# Designing a nanobody against a cytochrome c domain

The target is a cytochrome c domain-containing protein from Thermodesulfobacteriota.

Target sequence: MQVPWNEFRTIILLVSISALIAGCSTPQGNPEDGKRWYTMHNCFACHGPNGNDGKAPEINQPQMNFRSFLSIIRDANSPIMPKYPEEKIPKQDVADIYAWLKSK

Starting nanobody, numbered sequentially along the chain: QVQLVESGGGLVQAGGSLRLSCAASGSISSINTVGWYRQAPGKERELVAAIGVRDGSTYYADSVKGRFTISRDNAKNTVYLQMNSLKPEDTAVYYCAAFDPDIRRLYWGQGTQVTVSS

Folding the sequences together gives this model.
Amino acid sequence: MQVPWNEFRTIILLVSISALIAGCSTPQGNPEDGKRWYTMHNCFACHGPNGNDGKAPEINQPQMNFRSFLSIIRDANSPIMPKYPEEKIPKQDVADIYAWLKSK
Amino acid sequence: QVQLVESGGGLVQAGGSLRLSCAASGSISSINTVGWYRQAPGKERELVAAIGVRDGSTYYADSVKGRFTISRDNAKNTVYLQMNSLKPEDTAVYYCAAFDPDIRRLYWGQGTQVTVSS
């Protein structure tokens, strides 16, 4: 009874790749709390109820990492989008919004 | 110091309609968003609909789109939830919530029971 060495190495490589991707994961956010904060901060007025169905840029399923997303929330460098400092939207609430938008 | 009083709940047969009201009073000038949440027995409270107080923009959960309509009367400081085509799954305590972004405070009403019989 022989187990092919190549198949064993392939399984190990796939597991290793998955671990590397998980190790670069975004901060832990709660998507249900994210929906609450997205809604209560009235983000849907410009970005739409799903983050892709308003007049402002689509933000559902963001391609950027959390650090970049947070930076935009603090200052989008836009005359239209408000700046949201930590005292208005704490980092954890931004992480929740990010998690919710990634799930869209 | 914001008080929210819900009304309009009750017992209704499936397919029926109800209109909920949320009357707000107190220091409401900073409130930017009013929402309706619901909580069924044994479940977490979930957001159903919301309205931007100043611009009238609306949000609906997927489960209620096309059946529920949120609206406001700023002269009365009241937000309404028109619930049509009610289903047994809509049975819950419905809560009004108002958000003050200046102090990051979410105010809650006492809740009003909605029961939809089959």

All structures here are predicted, and every verdict on binding is computed from them, not measured.

## CDR1 and CDR2

What does N32S, in the binder's CDR1, do to the interaction with the target?

Result: It is predicted to loosen the interaction greatly. Binder N32 hydrogen-bonds to the backbone of target M40, whereas the serine variant has no reliable placement on the target. Serine may be too short to reach this surface.

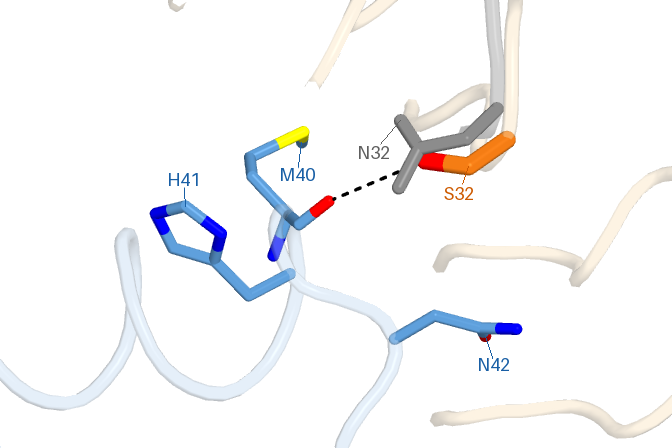
N32S beside target M40, H41 and N42, with the old side chain gray, the new one orange and target residues blue. Here and below, any dashes link polar atoms that lie close in one sampled model; the description keeps to bonds found in a majority of the models.

Should G52R, in CDR2, be considered a downgrade from the running best?

Result: Yes, a large predicted downgrade. Binder G52 only grazes target N42 and F44, and with arginine no convincing complex emerges. Glycine has no side chain, so this spot may lack room for one.

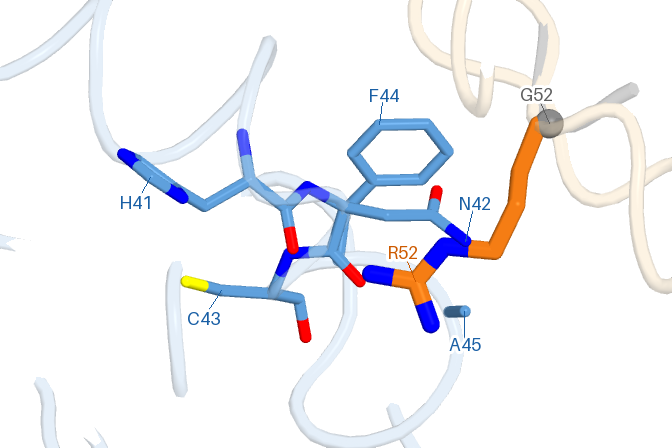
G52R laid onto the earlier design's pose, with target H41, N42, C43, F44 and A45.

Does T33S, in CDR1, hurt binding?

Result: Yes, it hurts predicted binding badly. Binder T33 both hydrogen-bonds to the backbone of target M40 and rests against that residue. Serine keeps the hydroxyl, yet the variant's position becomes uncertain, which suggests that threonine's methyl group matters to the fit.

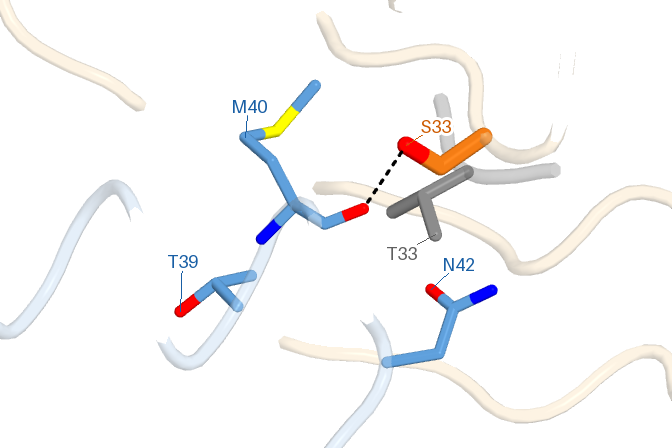
T33S with target T39, M40 and N42.

## CDR3 and CDR2 along the target helix

Should L106F, in CDR3, go into an affinity-maturation round?

Result: No; it seems to undermine modelled binding severely. Binder L106 lies against target R36 and M40, and the phenylalanine variant finds no dependable pose. A rigid ring may fit this helical surface less well than a branched aliphatic chain.

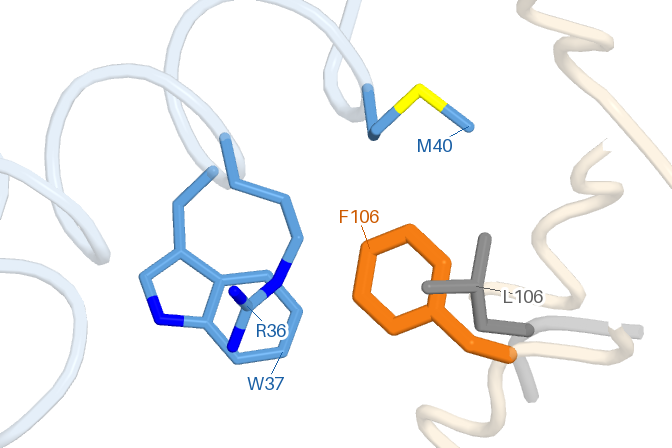
L106F with target R36, W37 and M40.

In which direction does Y59E, in CDR2, shift affinity for the target?

Result: Upward; predicted affinity rises, and this design becomes the running best. Binder Y59 leans on target K35, T39, F44 and P49. Glutamate keeps the contact with F44 and P49 while forming a salt bridge with K35 and a hydrogen bond to T39. Pairing a carboxylate with the target's amine and hydroxyl probably explains the gain.

Elsewhere, binder A50 now meets target F44, and binder Y37 trades its hydrogen bond to target R36 for contact with M40.

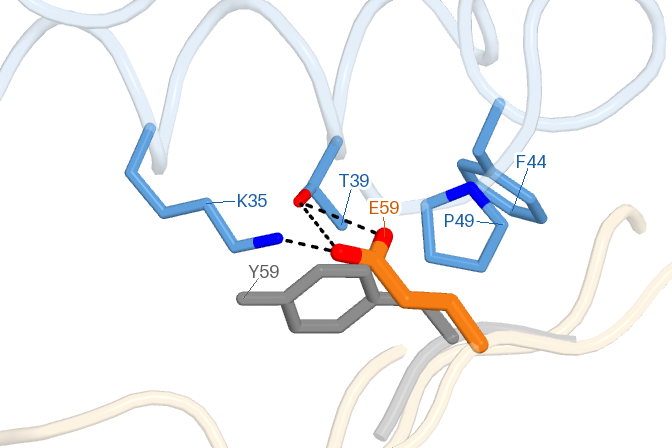
Y59E with target K35, T39, F44 and P49.

## CDR3 and CDR2 beside the target loops

What does R104H, in CDR3, do to the interaction?

Result: It loosens the modelled interaction sharply. In the running best, binder R104 hydrogen-bonds to the backbone of target E87 and lies along K88 and P90. The histidine variant cannot be placed with confidence. In this background, the shorter side chain may fail to replace arginine's hold on the loop.

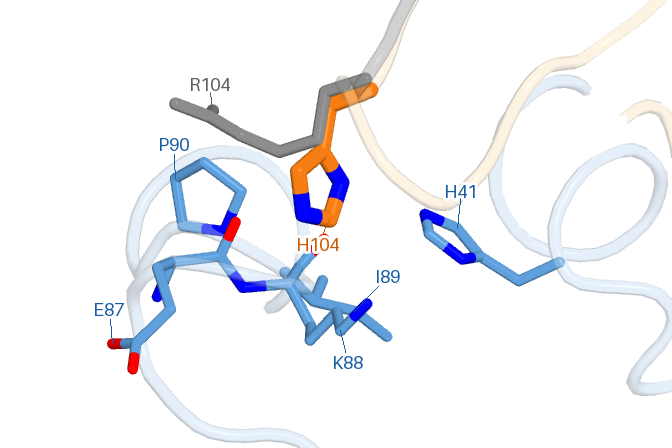
R104H laid onto the earlier design's pose, with target H41, E87, K88, I89 and P90.

Is F99R, in CDR3, a downgrade from the running best?

Result: Yes, a steep one in the prediction. Binder F99 sits against target W37, M40 and H41, a largely nonpolar patch. Arginine yields no trustworthy pose, plausibly because burying a charge there is costly.

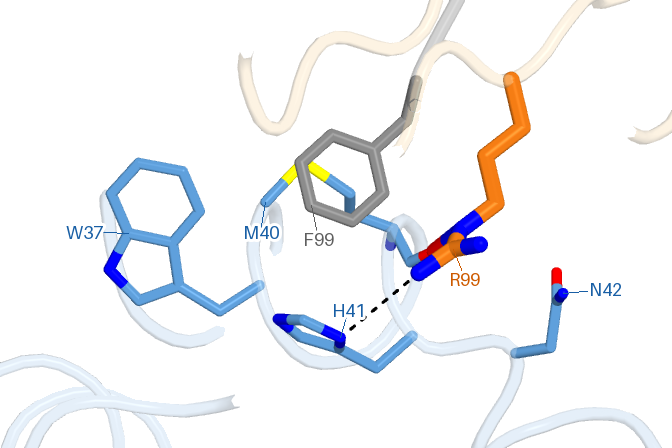
F99R with target W37, M40, H41 and N42.

Does the CDR2 combination I51P/D55E/S57V hurt binding?

Result: Yes, computed binding suffers greatly. Binder I51 only brushes target F44, as binder D55 does target N42 and A45. Binder S57 hydrogen-bonds to target N42 and contacts F44 and A45. The variant has no well-defined pose. Valine cannot make serine's side-chain hydrogen bond, and proline may distort the backbone, but no single swap can be blamed.

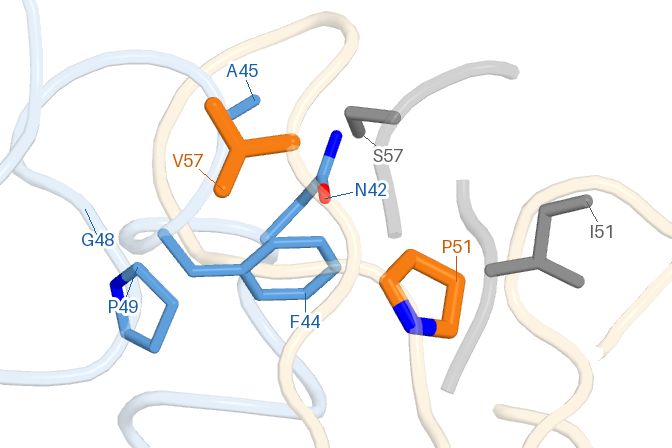
S57V and I51P laid onto the earlier design's pose, with target N42, F44, A45, G48 and P49.

## Around target M40, H41 and N42

Does L106Y, in CDR3, belong in an affinity-maturation round?

Result: No; it is expected to weaken binding greatly. Binder L106 touches target M40 in the running best, while the tyrosine variant does not dock convincingly. As with phenylalanine, an aromatic ring seems too bulky here.

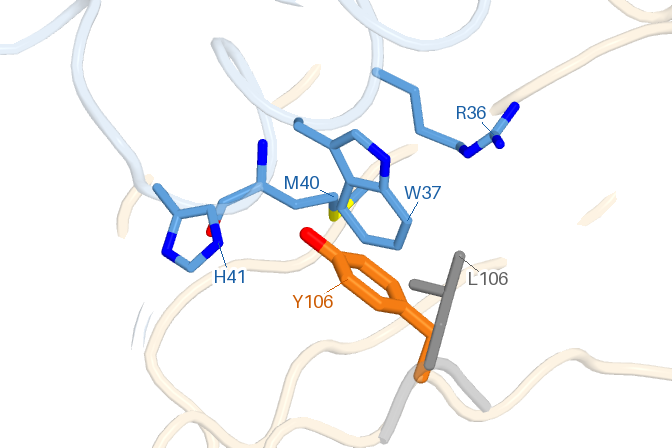
L106Y laid onto the earlier design's pose, with target R36, W37, M40 and H41.

Which way does F99H, in CDR3, move affinity?

Result: Downward; predicted affinity drops a long way. The contacts of binder F99 with target W37, M40 and H41 give way to an uncertain complex. Histidine keeps a ring but is more polar, so ring shape alone appears insufficient.

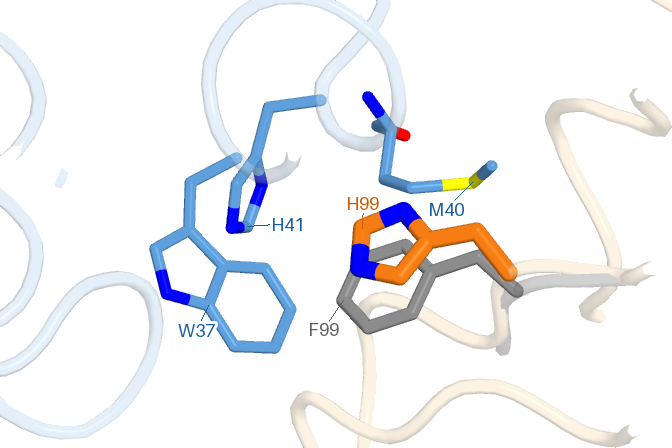
F99H laid onto the earlier design's pose, with target W37, M40 and H41.

What does N32L, in CDR1, do to the interaction?

Result: It tightens the predicted interaction and joins Y59E in the running best. Binder N32 gives up its hydrogen bond to the backbone of target M40, and leucine settles against target H41 and N42. That bond is evidently dispensable. Leucine is close to asparagine in length, so it may fill space that serine leaves empty.

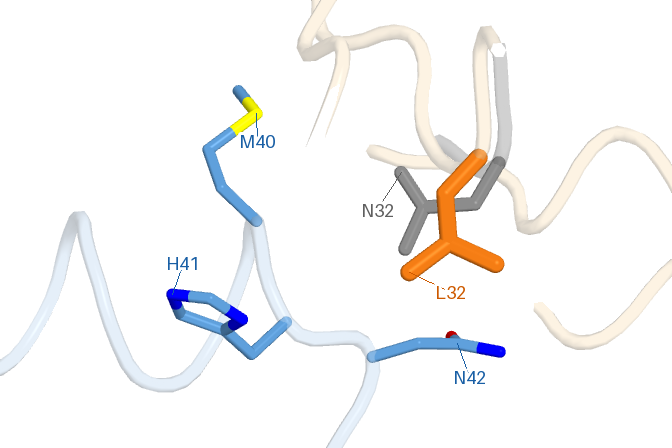
N32L with target M40, H41 and N42.

Should G52N, in CDR2, count as a downgrade from the running best?

Result: Yes, a predicted downgrade. Where glycine skims target N42 and F44, asparagine presses against N42 and hydrogen-bonds to it. Binder T33 also gains a bond to target N42. However, binder S57 loses its own bond to N42 and its contact with target A45, and binder A50 parts from target F44. The added side chain seems to displace useful neighbours, consistent with the arginine result.

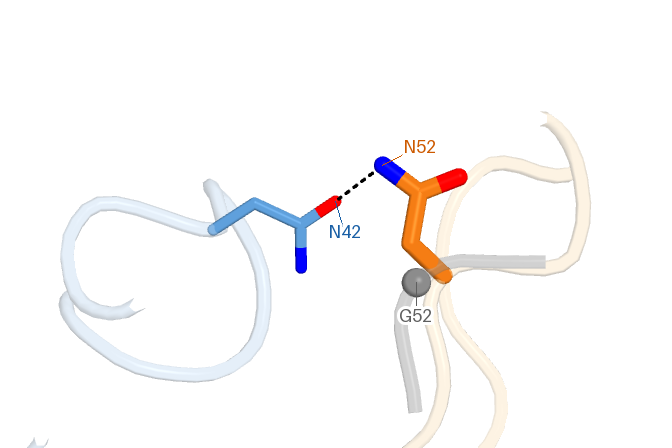
G52N with target N42.

Does L106I, in CDR3, hurt binding?

Result: No, predicted binding is essentially unchanged, and the running best keeps L106. Leucine contacts target M40, while isoleucine also reaches target R36 and W37. The wider contact brings no clear benefit, but suggests that either branched aliphatic shape fits.

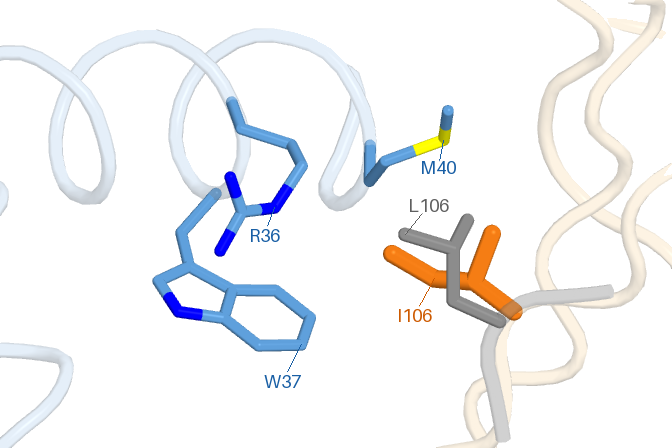
L106I with target R36, W37 and M40.

## The target's K88 loop and W37 patch

Should R104E, in CDR3, go into an affinity-maturation round?

Result: No; it seems to undermine computed binding heavily. Binder R104 bonds to the backbone of target E87 and rests on K88 and P90, whereas glutamate gives no credible pose. Its carboxylate cannot donate a hydrogen bond and may be repelled by the target's nearby acidic residues.

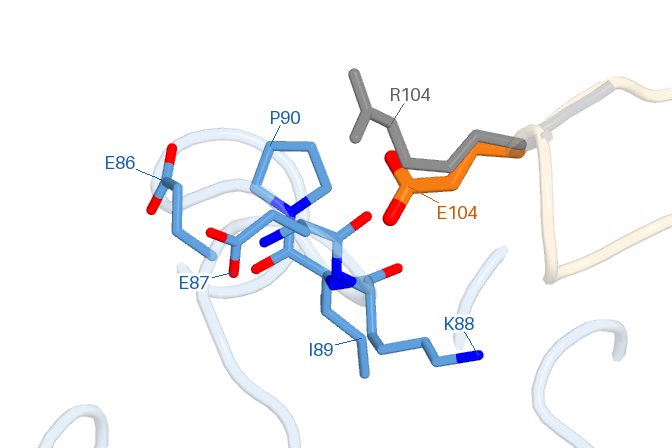
R104E laid onto the earlier design's pose, with target E86, E87, K88, I89 and P90.

In which direction does F99V, in CDR3, shift affinity?

Result: Downward; affinity is expected to fall steeply. Binder F99 spans target W37, M40 and H41, and with valine the binding mode is unresolved. Valine is nonpolar but probably too short to reach the patch.

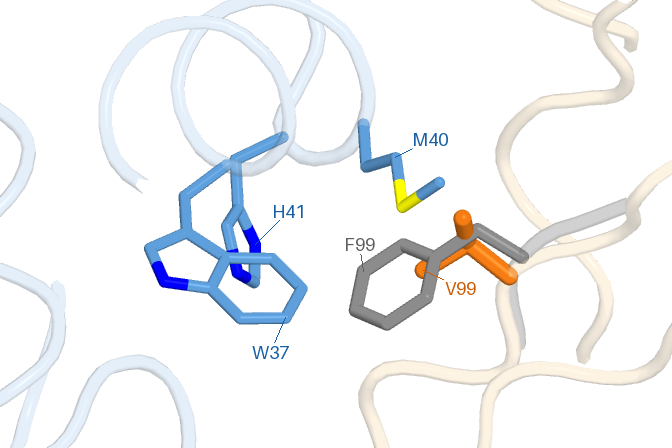
F99V with target W37, M40 and H41.

What does F99K do to the interaction?

Result: It loosens the predicted interaction drastically. No reliable arrangement replaces the packing of binder F99 against target W37, M40 and H41. Lysine has the length but, like arginine, carries a charge that this patch probably disfavors.

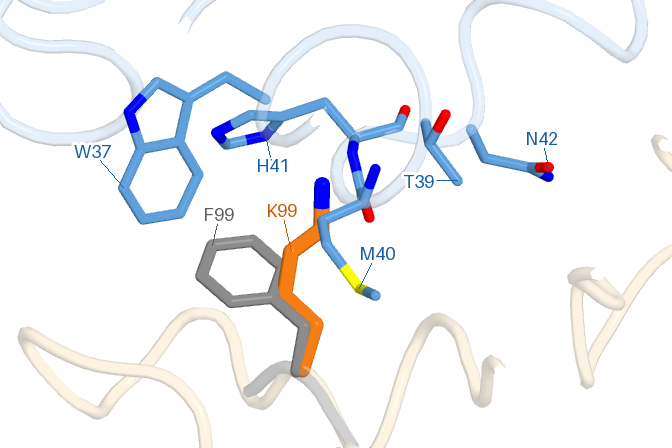
F99K laid onto the earlier design's pose, with target W37, T39, M40, H41 and N42.

Is T58Y/F99L/R104H, spanning CDR2 and CDR3, a downgrade from the running best?

Result: No, it is a predicted upgrade, and all three swaps are kept. Binder position 58 only grazes target F44, whether threonine or tyrosine. Binder L99 retains contact with target M40 and H41 but lets go of W37. Binder H104 loses arginine's bond to the backbone of target E87, stays against K88 and P90, and reaches W37. It also hydrogen-bonds to target D93 and the K88 backbone. Elsewhere, binder L106 gains contact with target W37, and binder framework residues Y37 and W108 meet target R36.

R104H alone fares far worse in an earlier background, which also lacks N32L, so its effect appears to depend on context. One possibility is that the smaller L99 opens room for histidine beside target W37. No design isolates the source of the gain, so the credit belongs to the combination.

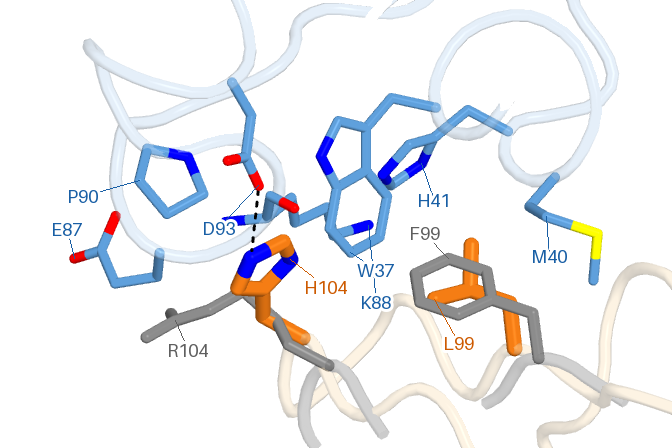
R104H and F99L with target W37, M40, H41, E87, K88, P90 and D93.

## The whole interface

The best design overall is N32L/T58Y/Y59E/F99L/R104H. Its predicted binding is far better than that of the starting nanobody, though confidence in the modelled interface is only moderate.

Final sequence: QVQLVESGGGLVQAGGSLRLSCAASGSISSILTVGWYRQAPGKERELVAAIGVRDGSYEYADSVKGRFTISRDNAKNTVYLQMNSLKPEDTAVYYCAALDPDIHRLYWGQGTQVTVSS

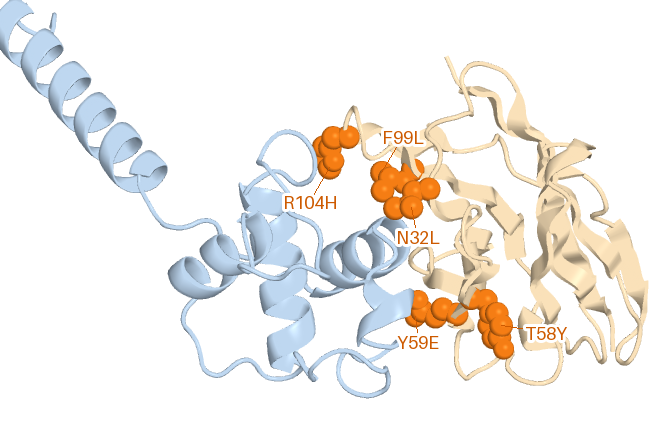
The final complex, with the target pale blue, the binder pale orange and the side chains that differ from the start as orange spheres.

The predictions favor a binder that surrounds target W37, M40 and H41 with mostly nonpolar side chains of well-matched size. At binder position 99 this means phenylalanine, or leucine as part of the final combination, while charged residues, histidine and valine fare poorly. Position 106 suits leucine or isoleucine over an aromatic ring. In CDR1, the predictions favor leucine at 32 and threonine at 33, and disfavor serine at either.

Around that patch, they favor specific polar partners. Binder E59 pairs with target K35 and T39, and binder S57 bonds to target N42, although S57 is never changed alone. Binder position 52 does best as glycine, probably because that lets CDR2 lie close to target F44 and A45. At binder position 104, the predictions favor a hydrogen-bond donor lying along target K88 and P90: arginine, or histidine in the company of the other final swaps. They argue against glutamate there, and against introducing histidine on its own.